# A nanobody against an ACT domain-containing protein

The target is an ACT domain-containing protein from Steroidobacteraceae, and the sequence used may represent only one domain of it.

Target sequence: MQVGNAAALRLKAVVEADPGALVRVLQFFQARNLIPRSVASERLGDEYLQIQIELDPTELADDGFRIVVSKINELPIVLAAVACD

The binder is a nanobody (VHH), numbered sequentially along its chain and not by an antibody scheme.

Starting sequence: QVQLQESGGGLVQAGDSLRLSCAASGRSISSYHMGWFRQAPGKEREFVAASVDFTFYADSVKGRFTISRNNAKNTVYLQMNSLKPEDTAVYYCVALPRRGGGSPVSGDREKYWGQGTQVTVSS

The site on the target includes a strand surface bearing Val14, Tyr48, Leu79, Ala80 and Val82, a helix carrying Ser70 and Asn73, and the loop residue Pro76. Acidic side chains lie around it: Glu16, Asp18, Glu47 and Asp85. At the start, the nanobody's framework meets the helix, CDR1 and CDR2 cover the strands, and arginines in CDR3 pair with Glu16, Asp18 and Glu47.

All structures and effects described here are computed, each effect coming from a comparison of predicted interfaces and none from experiment. Every candidate is made from, and compared with, the best design so far, called the reference.

1. Of the two, the reference and the V52I candidate, the better predicted binder is the candidate. Binder residue 52, in CDR2, rests against target Leu79 as either valine or isoleucine. The extra methylene probably fills this hydrophobic spot more completely, although it gains no new partner. Elsewhere, binder Glu44 is no longer close to the like charge of target Glu74, and binder Arg98 loses its salt bridge to target Glu47. Ile52 is carried forward.

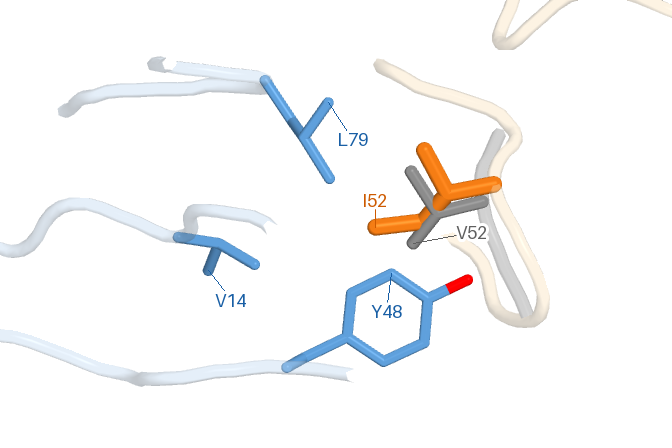
V52I beside target Val14, Tyr48 and Leu79, with the old side chain in gray, the new one in orange and target residues in blue. Here and below, any dashes link polar atoms that lie close in one sampled model; the text goes by what most predictions agree on, which may be fewer bonds.

2. The effect of H33I + D59V on predicted binding is strongly negative. In the reference, His33 of CDR1 hydrogen-bonds to target Glu16 and leans on Leu79, while Asp59 of CDR2 only grazes target residues Ala83 to Asp85. The candidate cannot be placed reliably on the target, so its contacts are unknown. Isoleucine cannot supply the histidine's hydrogen bond, which is a plausible cause, but the two mutations are not separated. Both are discarded.

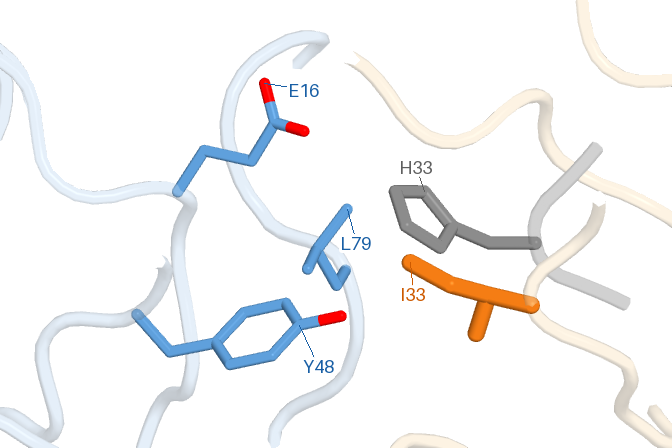
H33I with target Glu16, Tyr48 and Leu79.

3. Due to I52L + L96F, the modelled interaction is reinforced. Leu52, which branches farther from the backbone than isoleucine, keeps target Leu79 and also reaches Tyr48. In CDR3, Leu96 only brushes the target, whereas the larger Phe96 settles against Pro76, Ile77 and Leu79. The salt bridge from binder Arg98 to target Glu47 also returns. Both mutations extend the nonpolar contact around Leu79, so either or both may be responsible. The pair enters the reference.

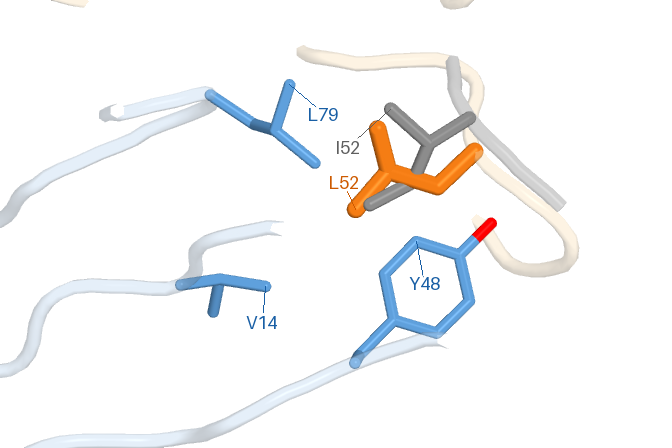
I52L with target Val14, Tyr48 and Leu79.

4. R99W + S106P, both in CDR3, appears detrimental to predicted binding. Binder Arg99 forms a salt bridge with target Asp18. Tryptophan retains the backbone hydrogen bond to target Glu16 and lies against that residue, but it has no charge to offer Asp18. Pro106 gives up the serine's faint contact with the same aspartate. The lost ion pair is the likelier cause, and the reference stands.

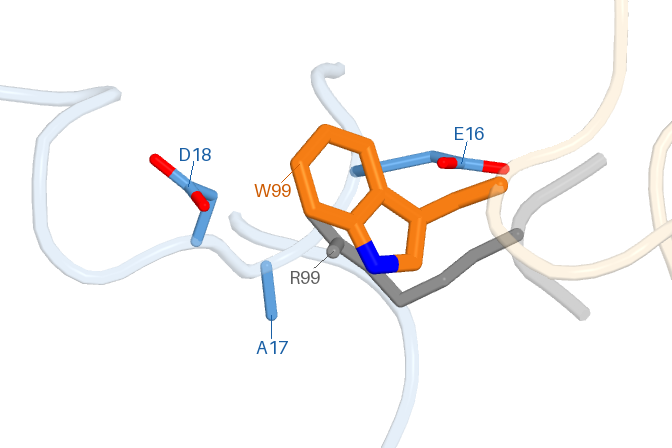
R99W with target Glu16, Ala17 and Asp18.

5. Within the binder, S106P alone does not appreciably alter the predicted affinity for the target. Ser106 lies at the very edge of target Asp18, and proline makes no lasting contact. The loop evidently tolerates the more rigid residue, which points to R99W as the source of the previous loss. The mutation is not adopted at this step.

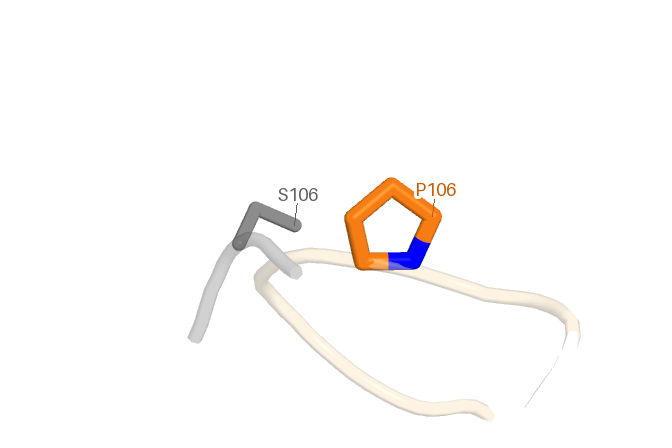
S106P, with the old binder overlaid on the new pose and no target residue near enough to be drawn.

6. Predicted binding after V105S is essentially unchanged. This CDR3 position has no persistent contact with the target as either valine or serine, so exchanging a nonpolar side chain for a hydroxyl has little to act on. The reference keeps Val105.

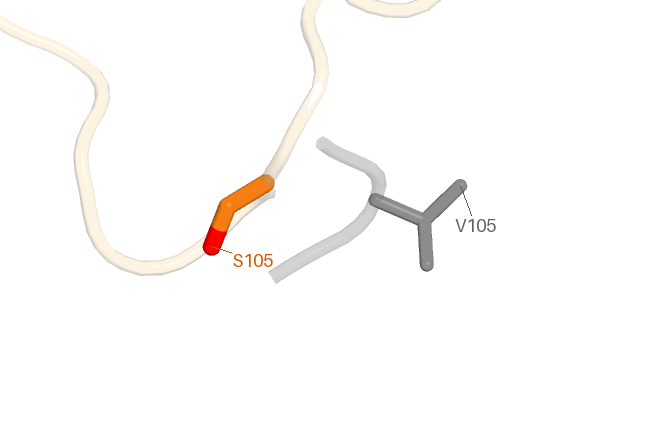
V105S, with the old binder overlaid on the new pose and no target residue within drawing range.

7. Between the reference and the F96K + P104G + S106P candidate, the better predicted binder is the candidate. Lys96 loses the phenylalanine's contact with target Ile77 but still lies along Pro76 and Leu79. It adds a salt bridge to Glu16 and a hydrogen bond to the backbone of Pro76. Lysine suits such a boundary, with a hydrocarbon stem for the nonpolar surface and a charged tip for the acid. Neither Gly104 nor Pro106 holds a contact with the target, but they may change the loop's flexibility, so the gain cannot be assigned to lysine alone. All three are carried forward.

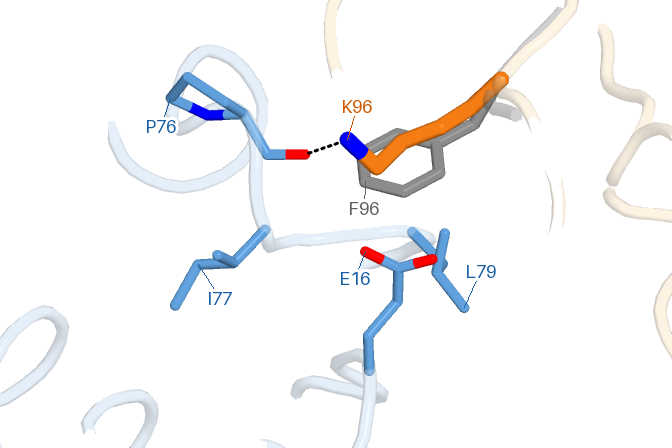
F96K with target Glu16, Pro76, Ile77 and Leu79.

8. The effect of H33F on predicted binding is negative. Phenylalanine sits against target Tyr48 and Leu79, just as histidine does in the reference, so the local contacts do not explain the loss. Farther away, binder Lys111 lets go of target Leu75 and Pro76, and binder Lys43 approaches the like charge of target Arg66. A larger ring with no hydrogen-bonding groups may shift the pose slightly. His33 stays.

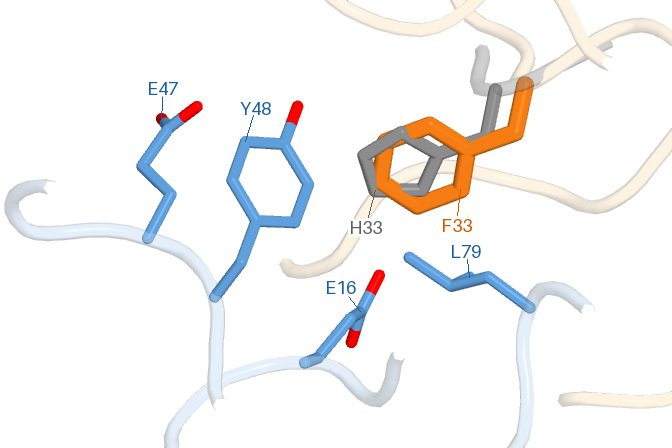
H33F with target Glu16, Glu47, Tyr48 and Leu79.

9. With S31D, the modelled interaction is undisturbed. Residue 31 of CDR1 makes no sustained contact before or after the mutation, and the new negative charge is presumably too far from the target's acids to matter. The reference is unchanged.

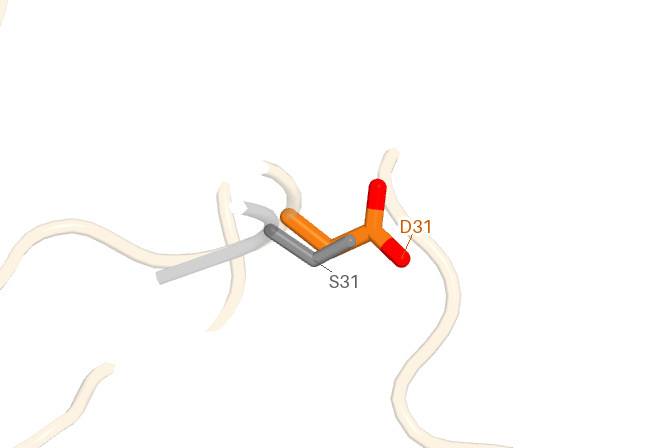
S31D, with no target residue close enough to be drawn.

10. K96T appears inconsequential for predicted binding. Threonine keeps the contact with target Leu79 but loses both the salt bridge to Glu16 and the contacts with Pro76. Meanwhile binder His33 gains contact with target Glu16 and a hydrogen bond to Tyr48, which may compensate. The lysine's ion pair is therefore dispensable in this setting, a warning against crediting it with the whole gain of candidate 7. Lys96 remains in the reference.

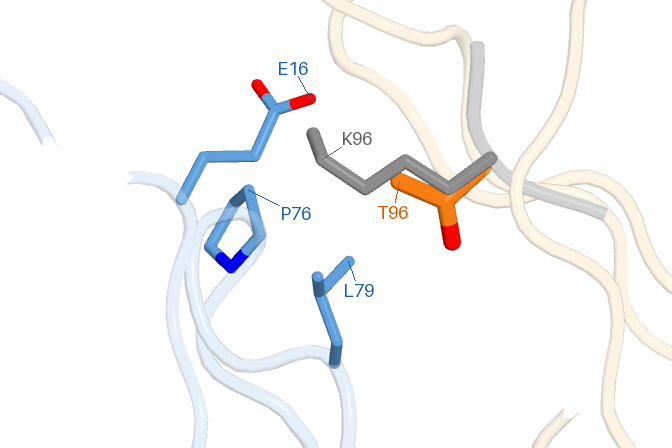
K96T with target Glu16, Pro76 and Leu79.

11. Within CDR2, the L52R + F56Y + D59Q change sharply decreases the predicted affinity. In the reference, Leu52 touches target Tyr48 and Leu79, Phe56 covers Lys12, Val14, Ala80 and Val82, and Asp59 lies near Asp85. The candidate has no dependable pose from which to read new contacts. Placing a charge at 52 and a hydroxyl at 56 against largely nonpolar surface could be costly, but no single mutation can be blamed. None is kept.

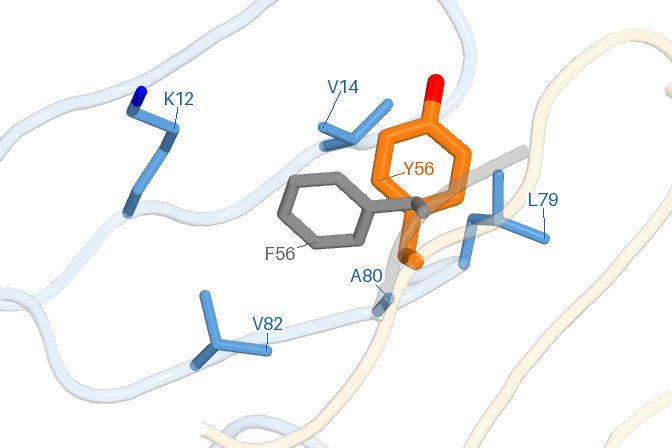
F56Y with target Lys12, Val14, Leu79, Ala80 and Val82.

12. Predicted binding after F56W + R109K is reduced. Trp56 covers the same target residues as phenylalanine, so its added bulk finds no new partner. In CDR3, Lys109 fails to reproduce the arginine's salt bridge with target Glu16 and only skims Pro76. Conserving a charge does not necessarily conserve an ion pair, since lysine is shorter and has fewer hydrogen-bond donors. Either mutation could account for the loss, and both are dropped.

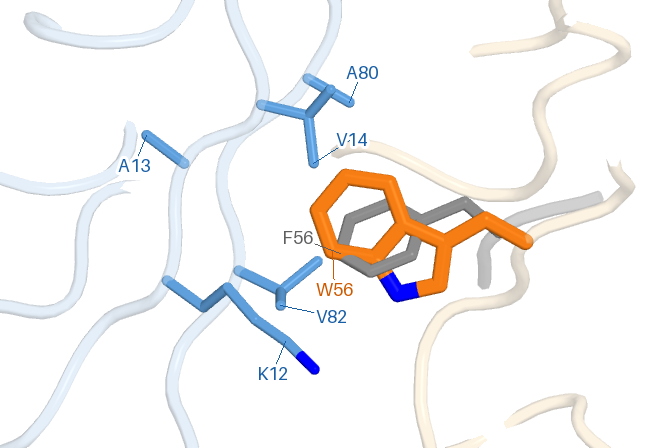
F56W with target Lys12, Ala13, Val14, Ala80 and Val82.

13. Of the reference and the D59N candidate, neither is clearly the better predicted binder. Asparagine removes the negative charge that binder Asp59 holds near target Asp85, and it hydrogen-bonds to the backbone of Ala83. Both changes look favorable, yet they are apparently too small to register. The reference retains Asp59.

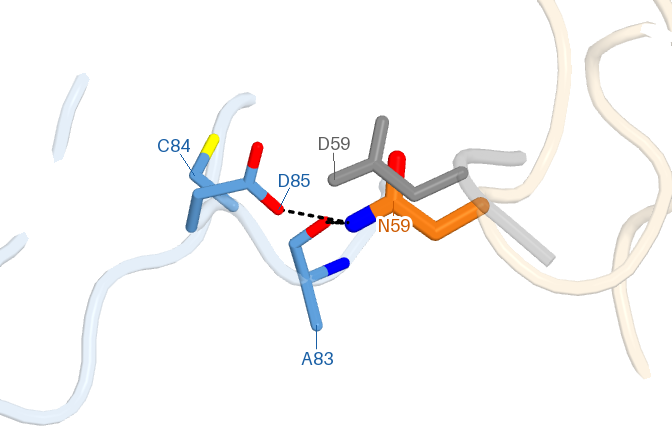
D59N with target Ala83, Cys84 and Asp85.

14. The effect of F56I + D59R on predicted binding is positive. Ile56 gives up target Lys12 but preserves the hydrophobic contact with Val14, Ala80 and Val82. Arg59 extends along target Ala83, hydrogen-bonds to the backbone of Cys84 and forms a salt bridge with Asp85. Where asparagine merely removed a repulsion, arginine replaces it with an attraction. That is a reasonable explanation, although Ile56 may also contribute. Both mutations join the reference.

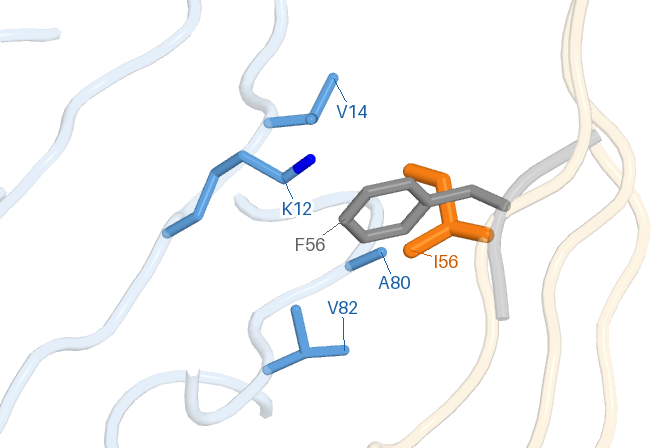
F56I with target Lys12, Val14, Ala80 and Val82.

15. Due to L52Y, the modelled interaction is severely undermined. Tyrosine stays on target Leu79 and hydrogen-bonds to its backbone, but it loses Tyr48. Other contacts also suffer: binder His33 loses its hydrogen bond to target Glu47, and binder Asp53 its backbone hydrogen bond to Tyr48. The ring seems too large for a space that leucine fits, and the new hydrogen bond does not repay the disturbance. Leu52 is retained.

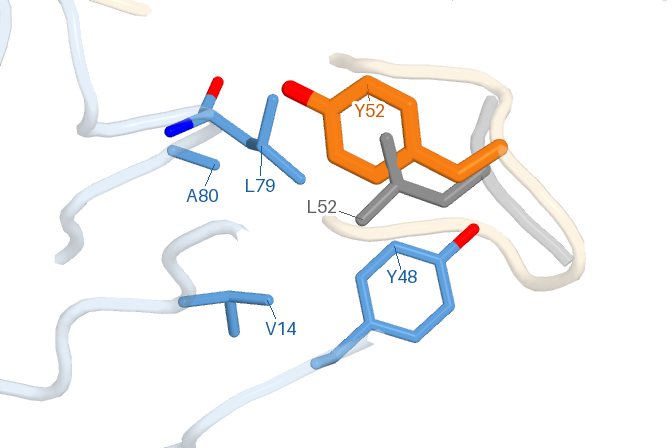
L52Y with target Val14, Tyr48, Leu79 and Ala80.

16. L52V + D53F + R99H appears highly detrimental to predicted binding. The shorter Val52 no longer reaches target Tyr48. Phe53 still touches that tyrosine and removes a like charge near Glu47, but it forfeits the aspartate's hydrogen bonds to Tyr48. His99 lies against target Glu16, without the arginine's salt bridge to Asp18 or its hydrogen bond to the Ala17 backbone. Each mutation gives something up, and their shares are unknown. The reference stands.

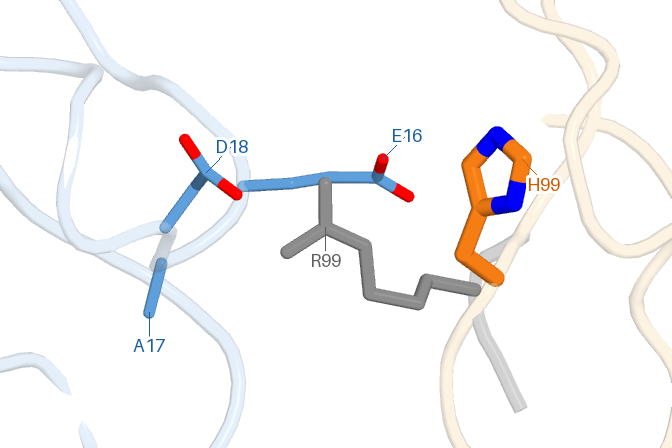
R99H with target Glu16, Ala17 and Asp18.

17. Within the binder, the I56L + K96Q + R99Q change greatly decreases the predicted affinity. Leu56 keeps target Val82 but loses Val14 and Ala80, showing how differently isomeric side chains can fit. Gln96 holds on to target Pro76 and Leu79 without a salt bridge to Glu16, and Gln99 loses the one to Asp18. Since position 96 tolerated threonine, the changes at 56 and 99 are the stronger suspects, though losing both charges together may also matter. None is carried forward.

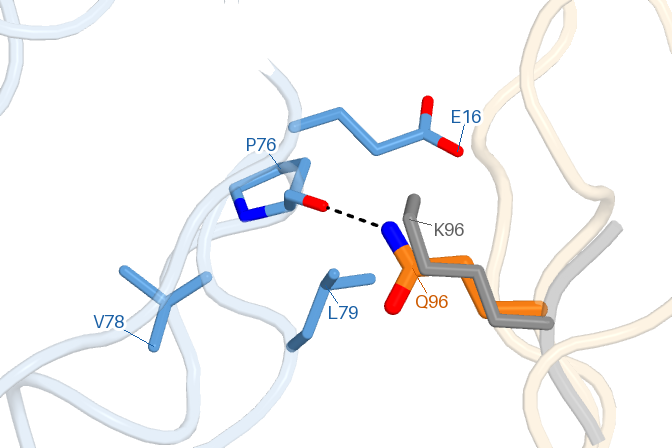
K96Q with target Glu16, Pro76, Val78 and Leu79.

18. Predicted binding after A50T + Y57R is much reduced. Both CDR2 positions are marginal to the interface: residue 50 goes from grazing target Leu79 and Ala80 to grazing only Ala80, and residue 57 brushes Val82 in either form. These contacts do not explain so large an effect. Binder His33 also loses its hydrogen bond to target Glu47, hinting that the mutations disturb how the loops are supported. The pair is discarded.

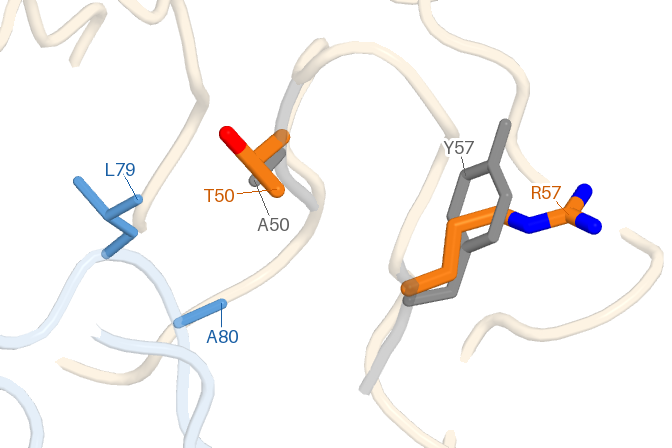
A50T and Y57R with target Leu79 and Ala80.

19. Of the two, the reference and the R59W candidate, the better predicted binder is the reference. Tryptophan lies against target Asp85 but cannot form the salt bridge, and the contacts with Ala83 and the Cys84 backbone disappear. This single mutation supports the view that position 59 benefits from a long, positively charged side chain and not merely a large one. Arg59 stays.

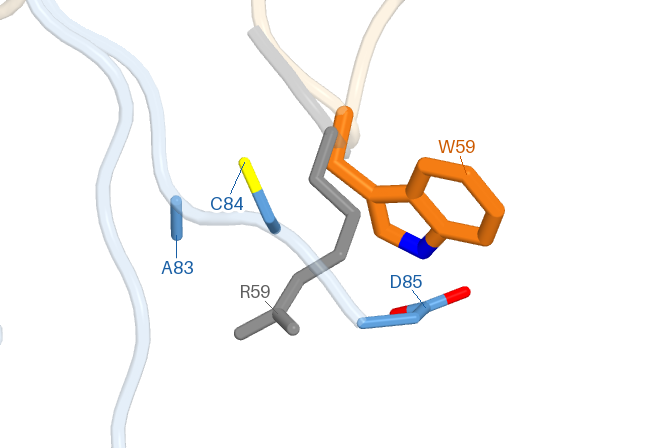
R59W with target Ala83, Cys84 and Asp85.

The best design overall is candidate 14, which differs from the start by V52L + F56I + D59R + L96K + P104G + S106P. It is predicted to bind far better than the starting nanobody, and its interface is modelled with confidence.

Final sequence: QVQLQESGGGLVQAGDSLRLSCAASGRSISSYHMGWFRQAPGKEREFVAASLDFTIYARSVKGRFTISRNNAKNTVYLQMNSLKPEDTAVYYCVAKPRRGGGSGVPGDREKYWGQGTQVTVSS

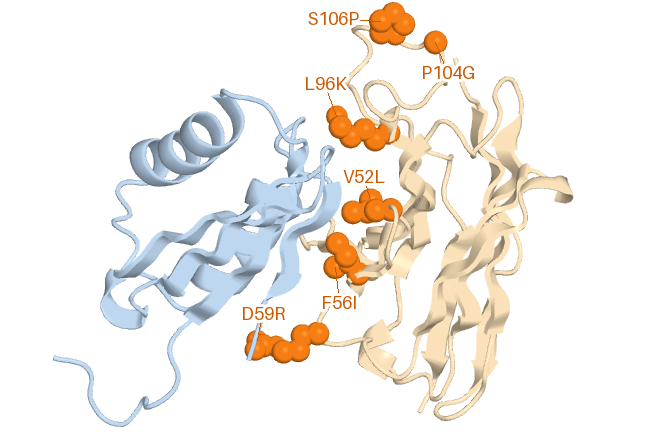
The whole final complex, with the target in pale blue, the binder in pale orange and side chains that differ from the start as orange spheres.

For this target, the predictions favor a closely fitted hydrophobic center. Binder position 52 does well with a medium aliphatic residue, with leucine spanning target Tyr48 and Leu79. Position 56 accommodates isoleucine or phenylalanine over target Val14, Ala80 and Val82. Beside them, the small polar ring of His33 and the hydrogen-bonding Asp53 are worth preserving near target Tyr48.

Around that center, the predictions favor positive charges that reach the target's acids, most clearly binder Arg59 for Asp85 and Arg99 for Asp18. Arg109 pairs with target Glu16 and Arg98 with Glu47, although neither is tested alone. Position 96 is more permissive, accepting lysine or threonine against target Leu79. The framework contacts with the target's helix, from Phe37, Glu44, Arg45 and Phe47, remain untested, while substitutions at binder positions 31, 105 and 106 make little predicted difference.

The changes to avoid, on these predictions, are tyrosine at 52, a purely nonpolar residue at 33, and loss of the arginine at 59 or 99. Positions 50 and 57 also call for caution, because mutating them together carries a large predicted cost despite their slight contact with the target.